Q: A tryptophan sits among tyrosines at this site on a DUF3558 domain-containing protein from Nocardia. What does a 68-residue minibinder set against it?

The target is: MDNNSTDKTPTTSAAPALFDPCTALPDDALRAAGVDPATKQIGAAGVHQSGWEICGWDAPQYSITVYSSARTVADYEKRPDYGDFKDVTFAGRAGRQFRSHGGTDDLGCEVVFPTAQGTIQISLLNSAVLDNLPSPCTLLPETAAALVPYLPK

The starting binder is: SKEEEEKALKEFQEAVERALQLKDTSINIEKFTKKFKKLAKEGGKEAYRRYLIYLKQFLTLAEFIKNN

Structure prediction before any mutation:
């Protein structure tokens, strides 16, 4: 069940197969998070990155990207561009909420959850072309909570 | 706006420069560049929104890969 990527050529990753958010998150959970399943985009900007399983979806007012990797929460906390870490619990799952301090300032809010194989990050980014949107850190808890039940241990 | 698009392109170019300094070829810079150039040519609010989404995704990866 960690092997449905037979059309992928893993390049030398010795890690167990990563959770794949593009296949594992059901449409009803995505709709409960407020995004349209038909807007699914595989990879980062449509580009597959070795060592990562990435998927994104759109709502009218924000987008969600889910990142699956072997990185640890400590790896996230070491990044100089990430900050404002705090403990959160979304749908009963403990994680670390944080912000990025570069690039798309004020538009984004993130949570990272440890897993047995690494981490899952859920990233919410408000639309840059709309005004008067709720804070992304206000939107994130309920959107992430809709997806949490399907994340790997 | 075109000024906002130029700023985002500059930020992408700086991120590409950091990735190249790591001498790590696992990021497919050519594919990302093609996506950003296509959006810059389209222009308009929807292209700009999409450009920032893609820029955020690229920046998420770039710093982690340098420490790989």
């Amino acid at each position: 069940m960690d092997n449905n990527s037979t059309d992928k050529t893993p390049t030398t990753s010795a890690a167990p197969a990563l959770f794949d958010p593009c296949t594992a998150l059901p449409d009803d959970a995505l709709r409960a998070a407020g995004v349209d399943p038909a807007t699914k985009q595989i990879g980062a900007a449509g580009v597959h990155q070795s060592g990562w399983e990435i998927c994104g979806w759109d709502a009218p007012q924000y987008s969600i990207t889910v990142y699956s990797s072997a990185r640890t929460v400590a790896d996230y906390e070491k990044r100089p561009d990430y900050g404002d870490f705090k403990d959160v619990t979304f749908a009963g799952r403990a994680g670390r909420q944080f912000r990025s301090h570069g690039g798309t300032d004020d538009l984004g809010c993130e949570v990272v959850f440890p897993t047995a194989q690494g981490t899952i990050q859920i990233s919410l980014l408000n639309s840059a072309v709309l005004d008067n949107l709720p804070s992304p850190c206000t939107l994130l808890p309920e959107t992430a909570a809709a997806l949490v039940p399907y994340l790997p241990k | 706006s075109k000024e906002e698009e130029e700023k985002a392109l500059k930020e992408f170019q700086e991120a590409v420069e950091r990735a190249l300094q790591l001498k790590d070829t696992s990021i497919n810079i050519e594919k990302f560049t093609k996506k950003f150039k296509k959006l810059a040519k389209e222009g308009g609010k929807e292209a700009y929104r999409r450009y920032l989404i893609y820029l955020k995704q690229f920046l998420t990866l770039a710093e982690f890969i340098k420490n790989n």

A: Mainly its third helix. Binder Leu61 and Phe64 meet that tryptophan, target Trp52, while binder Arg50 and Lys56 form salt bridges with target Asp58 and Glu110. All structures and binding outcomes here are computed predictions, not measurements.

Q: Does I53D/T60F make this a weaker binder?

A: Yes, far weaker, as predicted. Binder Ile53 lies against target Ser63 and Leu125; aspartate hydrogen-bonds to the serine but brings negative charge near target Asp58. Binder Phe60 reaches the aromatic cluster around target Trp52, losing threonine's backbone hydrogen bond to target Arg79. Repulsion or crowding could be responsible.

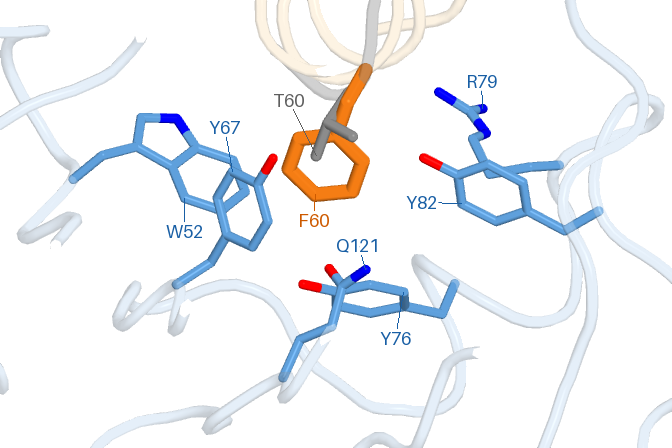
T60F, with the old side chain gray, the new one orange and target residues blue, including Trp52, Tyr67 and Tyr82. Throughout, dashed lines are the polar contacts of just the one model drawn; the text follows the consensus of the predictions, so the two can differ.

Q: Good or bad for binding: K56N?

A: Neither, in the prediction. Binder Lys56 gives up its salt bridge to target Glu110, and asparagine instead hydrogen-bonds to target Thr104 and touches Leu125. The new contacts may offset the loss. The parent sequence, meaning the best design so far, changes only when a candidate improves on it.

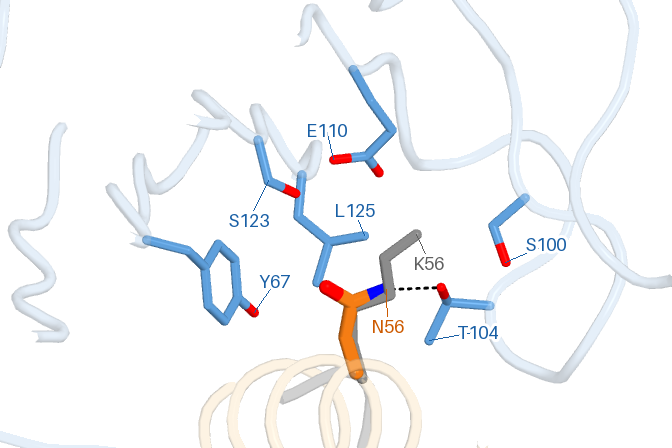
K56N beside target Thr104, Glu110 and Leu125.

Q: Does R49F strengthen or weaken the complex?

A: It weakens the modelled complex. Binder Arg49 hydrogen-bonds to the backbone of target Ala59 and Tyr62 and rests against Ser127 and Val129. Phenylalanine touches target Tyr62 and Ser127, but cannot make those bonds, and its rigid ring may fit less well.

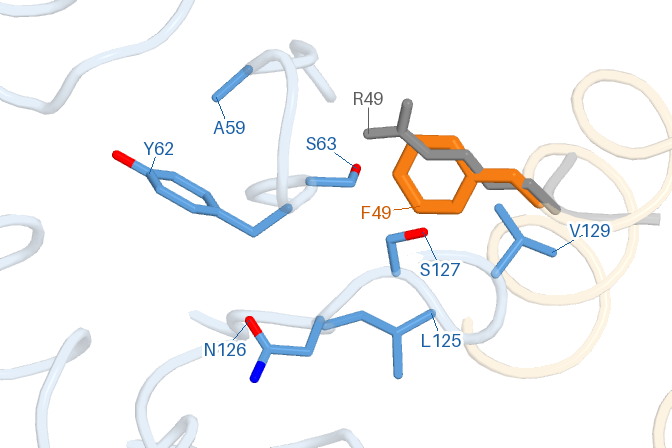
R49F near target Ala59, Tyr62 and Ser127.

Q: Is binding diminished in the R49L/L52R candidate?

A: No, predicted binding is undiminished. Binder Leu49 loses the hydrogen bonds but keeps contact with target Ser127 and Val129, while binder position 52 shifts from target Thr104 to Ala128. Those bonds may be dispensable, unless the second swap compensates.

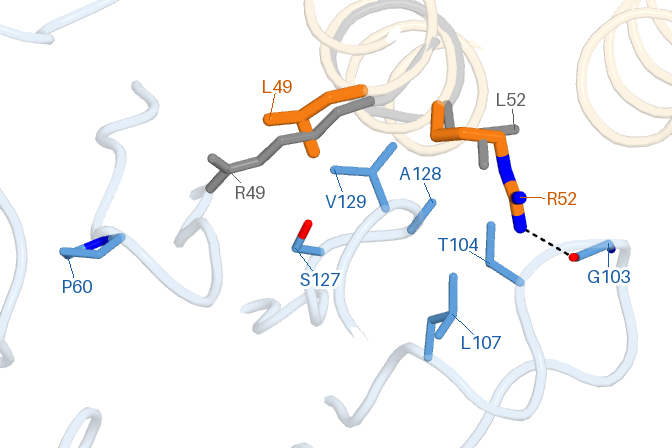
R49L/L52R with target Thr104, Ser127, Ala128 and Val129.

Q: How would you rate F64L for binding?

A: Beneficial, by the prediction, and this candidate becomes the parent sequence. Binder Phe64 touches target Trp52, Arg71, Asp75, Tyr76 and Arg79; leucine settles among target Trp52, Tyr76 and Tyr82. Binder Glu63 also gains target Tyr82, and binder Ile65 reaches the tryptophan. A smaller hydrophobic side chain may seat the helix better against these rings.

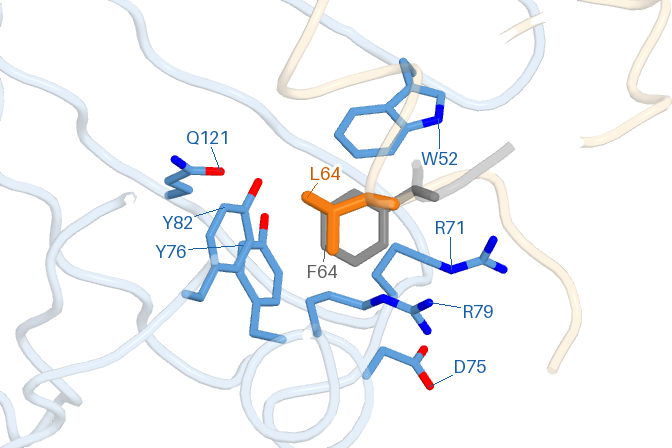
F64L among target Trp52, Tyr76 and Tyr82.

Q: Can V16I be regarded as beneficial for engaging the target?

A: No, it is computed to be inconsequential. Binder position 16, in the first helix, makes no lasting target contact with either side chain, so the extra methyl group apparently has little to offer.

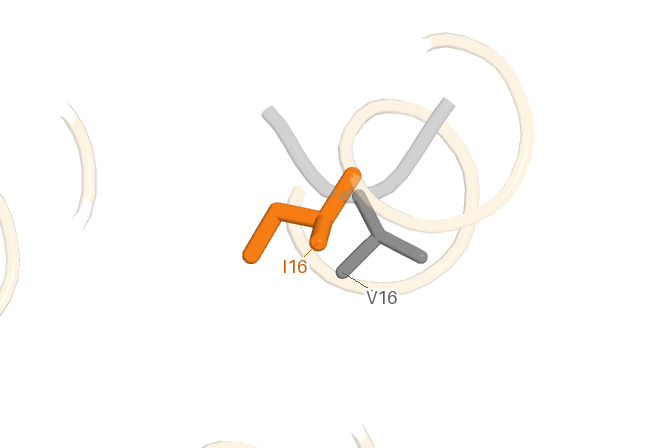
V16I, with no target residue close enough to draw.

Q: Might I27T/T60I make this a weaker binder?

A: Yes, it is predicted to be weaker. Binder Ile27, in a loop, grazes target Gln49, and threonine loses that touch. Binder Ile60 keeps target Tyr67 and adds Tyr82 and a backbone bond to Arg79. Binder Ser26 loses its hydrogen bond to target Gln49 as binder Asn28 gains one. These contacts do not clearly explain the decline.

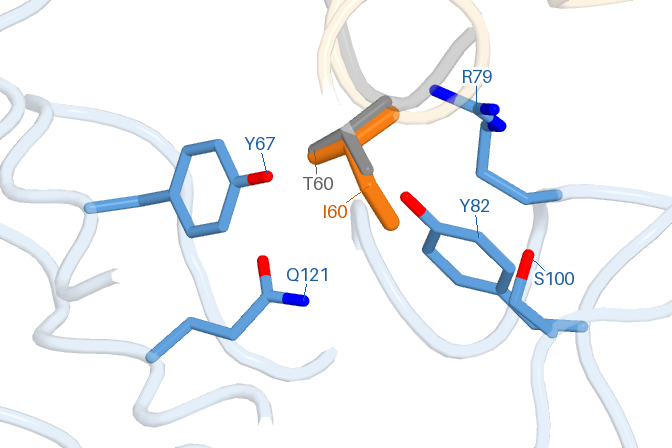
T60I beside target Tyr67, Arg79 and Tyr82.

Q: Is Y54V good or bad for binding?

A: Bad, as modelled. Binder Tyr54 hydrogen-bonds to target Gln41 and leans on Ala45. Valine retains only the alanine contact, suggesting that tyrosine's reach and hydroxyl matter.

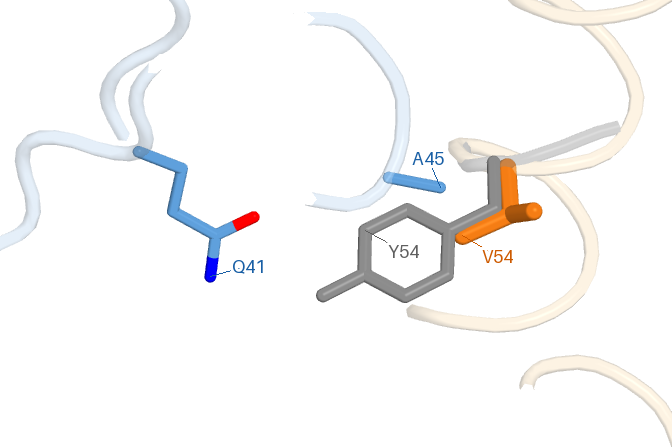
Y54V with target Gln41 and Ala45.

Q: Does L52A/E63S strengthen or weaken the complex?

A: It is expected to do neither. Binder Ala52 loses leucine's contact with target Thr104. Binder Ser63 gives up glutamate's salt bridge to target Arg79, but replaces a like-charge approach to target Asp81 with a hydrogen bond, plausibly an even trade.

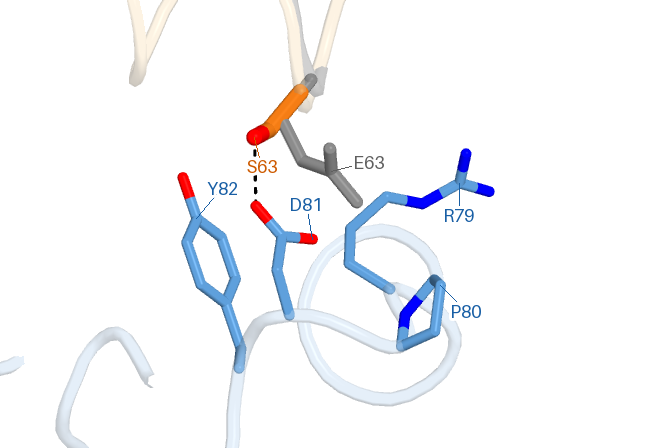
E63S near target Arg79, Asp81 and Tyr82.

Q: Is binding diminished with L61W?

A: Yes, predicted binding is greatly diminished. Binder Leu61 nestles among target Gln49, Trp52 and Ile54. Tryptophan loses the isoleucine, and binder Ser26 and Ile65 lose contacts with target Gln49. The large ring probably cannot sit where leucine does.

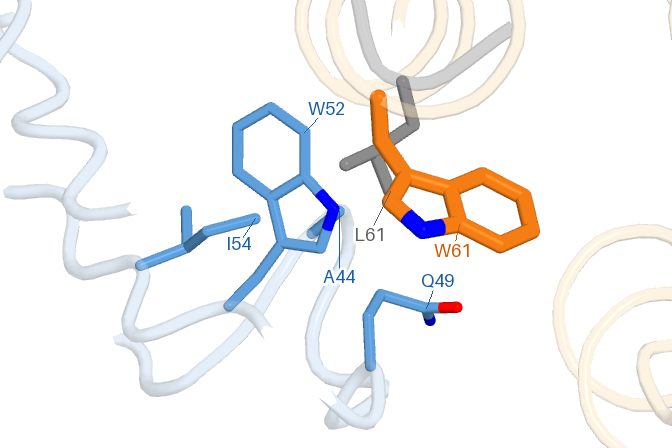
L61W against target Gln49, Trp52 and Ile54.

Q: How does R49Y/R50N rate?

A: Very harmful to modelled binding. Binder Tyr49 keeps only target Ser127, losing arginine's bonds to the target backbone, and neutral binder Asn50 loses the salt bridge to target Asp58. Farther along, binder Leu64 leaves target Tyr76 and Tyr82. Either swap could contribute.

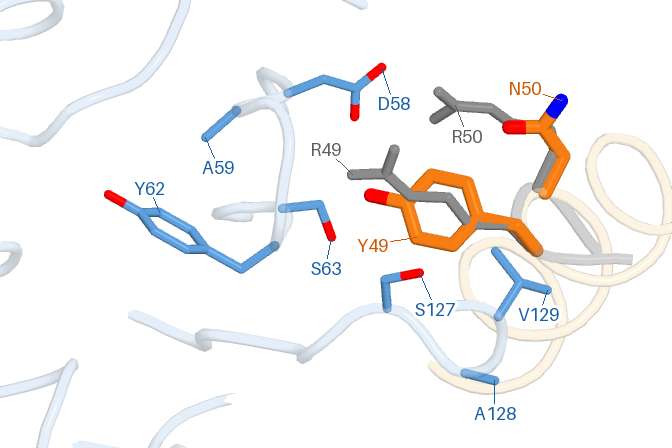
R49Y/R50N near target Asp58, Tyr62 and Ser127.

Q: Can Q57N be considered beneficial?

A: No, it is predicted to be detrimental. Binder Gln57 hydrogen-bonds to target Thr65 and the backbone of Ala45. Asparagine keeps the backbone bond but trades the threonine for target Tyr67. The amide is the same, so the shorter reach is the likely problem.

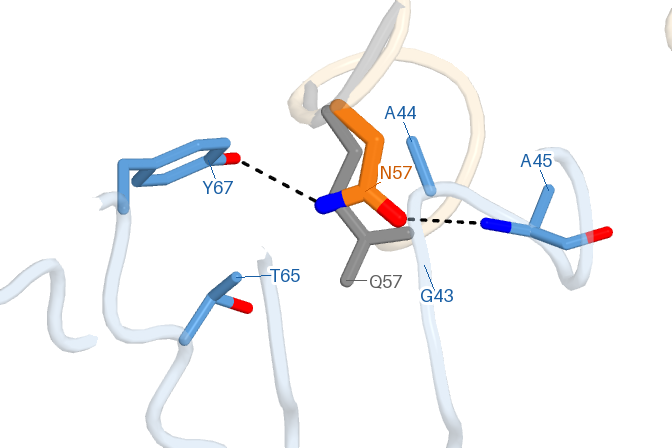
Q57N with target Ala45, Thr65 and Tyr67.

Q: Would L61A/E63Q make a weaker binder?

A: Yes, weaker in the prediction. Binder Ala61 no longer reaches target Ile54, and binder Gln63 loses target Arg79, Asp81 and Tyr82, merely brushing Arg71. The swaps are not separated, but both replacements of binder Leu61 lose the isoleucine, hinting that this contact matters.

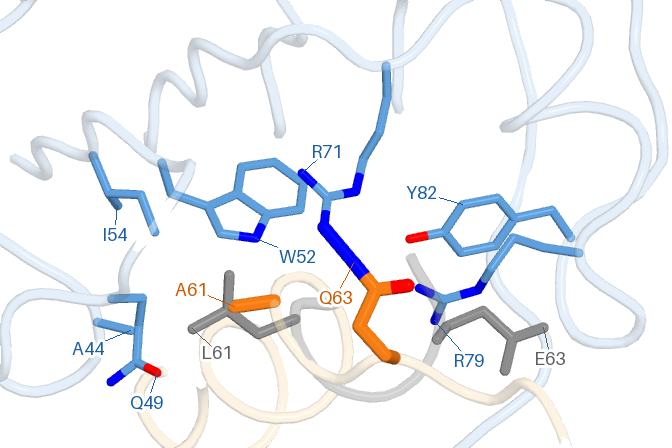
L61A/E63Q with target Trp52, Ile54, Arg71 and Arg79.

Q: Good or bad for binding: K56H/T60Q?

A: Bad, as computed. Binder His56 replaces the salt bridge with hydrogen bonds to target Thr104, Glu110 and Ser123. Binder Gln60 keeps target Tyr67 and adds bonds to Arg79, Tyr82, Ser100 and Gln121. Polar groups must shed water to pair up, which may be why added bonds bring no gain here.

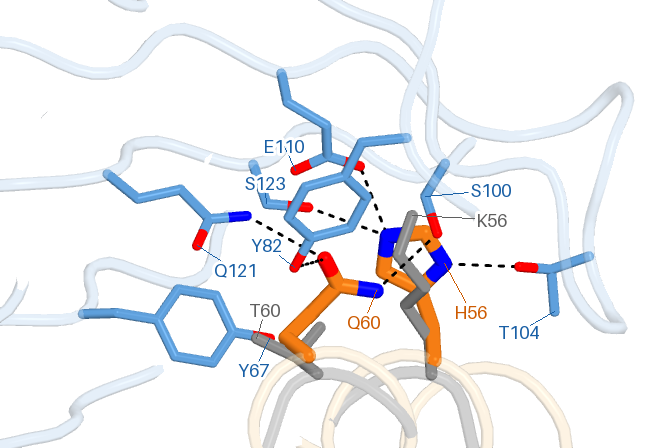
K56H/T60Q among target Tyr82, Thr104, Glu110 and Gln121.

Q: Does L52M strengthen or weaken the complex?

A: Neither, as modelled. Binder Met52 keeps leucine's contact with target Thr104 and extends to Ala128. Candidates with arginine or alanine here also hold level, so the position seems tolerant.

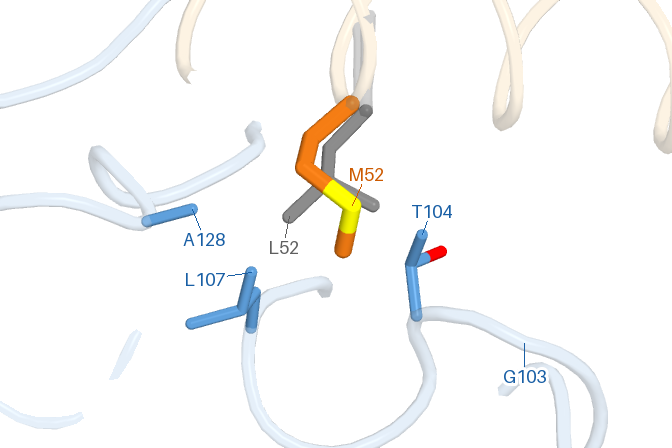
L52M beside target Thr104 and Ala128.

Q: Is binding diminished in the R49H candidate?

A: Yes, predicted binding is diminished. Binder His49 retains target Ser127 but loses Val129 and the bonds to the target backbone. Every candidate with a ring here loses that valine and fares worse, whereas the leucine candidate keeps it, so shape may be decisive.

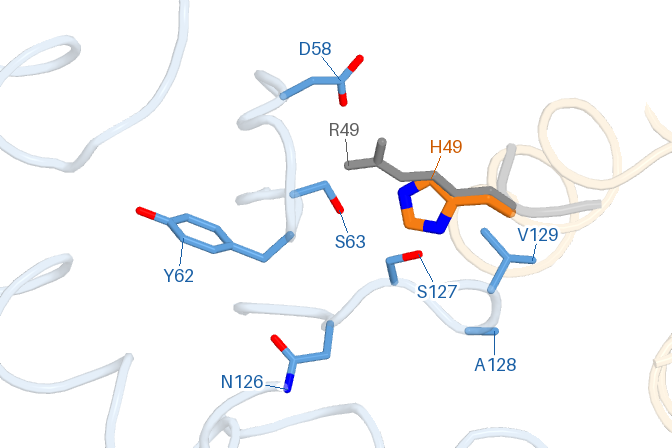
R49H near target Tyr62, Ser127 and Val129.

Q: How would you rate T60Q alone?

A: Harmful, by the prediction. Binder Thr60 simply rests against target Tyr67; glutamine adds hydrogen bonds to target Tyr82 and Gln121 and a backbone bond to Arg79. However, binder Ile65 loses target Trp52, so accommodating the longer side chain may disturb packing nearby.

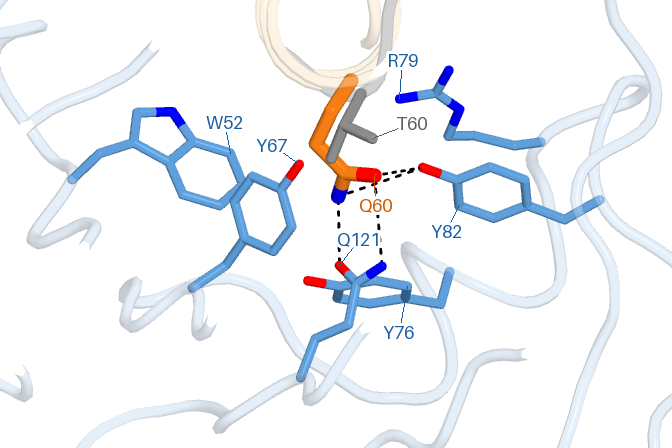
T60Q among target Tyr67, Arg79, Tyr82 and Gln121.

Q: Can R50K/K66L be regarded as beneficial?

A: No, it is inconsequential for expected binding. Binder Lys50 preserves the salt bridge to target Asp58, suggesting that either positive side chain serves. Binder Leu66 removes a like charge near target Arg79 but makes no lasting contact itself.

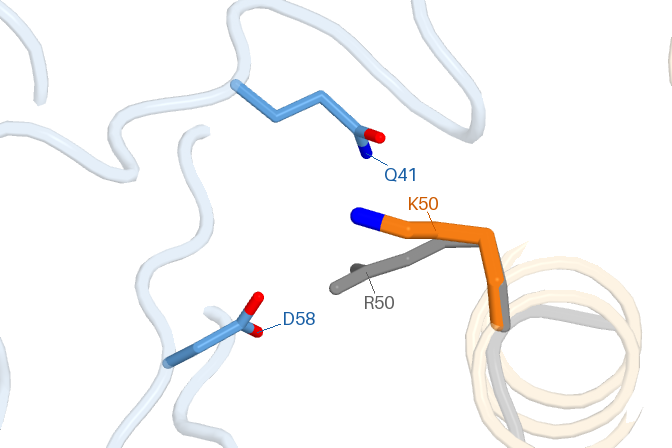
R50K with target Gln41 and Asp58.

Q: Does L59E/T60Q make this a weaker binder?

A: Not weaker; it is predicted to be stronger, in fact, and becomes the parent sequence. Binder Leu59 has no stable target contact, whereas glutamate touches target Gly102, hydrogen-bonds to the backbone of Gly103, and bonds through its own backbone to Arg79. Binder Gln60 again bonds to target Tyr82 and Gln121, and binder Gln13 and Val16 now reach target Ala45. Since T60Q alone hurts the same parent sequence, L59E makes the difference, perhaps by anchoring the helix to the target's glycine loop. Its effect without T60Q is unknown.

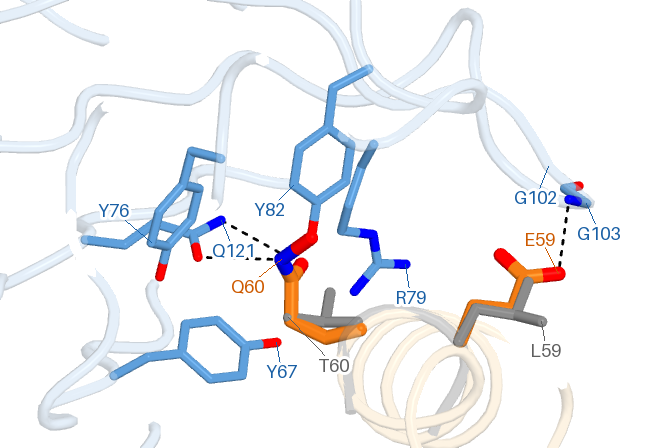
L59E/T60Q with target Arg79, Tyr82, Gly103 and Gln121.

Q: Which candidate is best overall?

A: The one carrying L59E/T60Q/F64L, predicted to bind far better than the start, with a confidently modelled interface.

Its sequence is: SKEEEEKALKEFQEAVERALQLKDTSINIEKFTKKFKKLAKEGGKEAYRRYLIYLKQFEQLAELIKNN

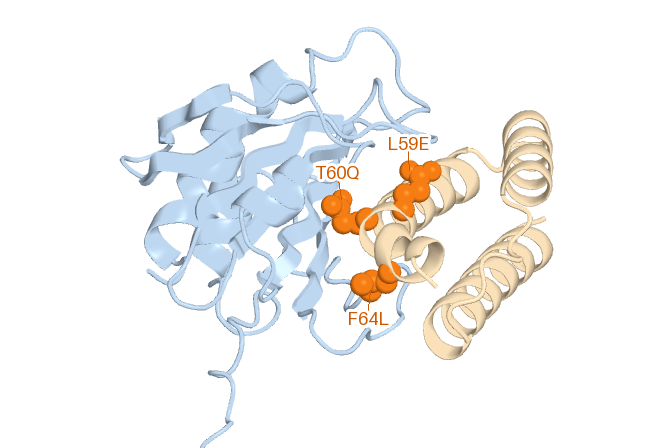
The whole final complex, with the target pale blue, the binder pale orange and the L59E/T60Q/F64L side chains as orange spheres.

Q: What does this target want from a binder?

A: The predictions favor a helix with moderately sized hydrophobic side chains toward one end: binder Leu61 against target Trp52 and Ile54, and leucine over phenylalanine at binder position 64, although that leucine has no steady contact in the final complex. Mid-helix, they favor binder Ile53 against target Leu125, and the reach of binder Tyr54 and Gln57 to hydrogen-bond with target Gln41 and Thr65. Binder Gln60 is favored only alongside Glu59.

At the other end, they favor a positive charge at binder position 50, facing target Asp58, and arginine or possibly leucine at 49. They disfavor rings at binder position 49, tryptophan at 61 and shorter side chains at 54 or 57. Judging only from paired swaps, alanine at 61, an acid at 53 and larger hydrophobic residues at 60 also look best avoided.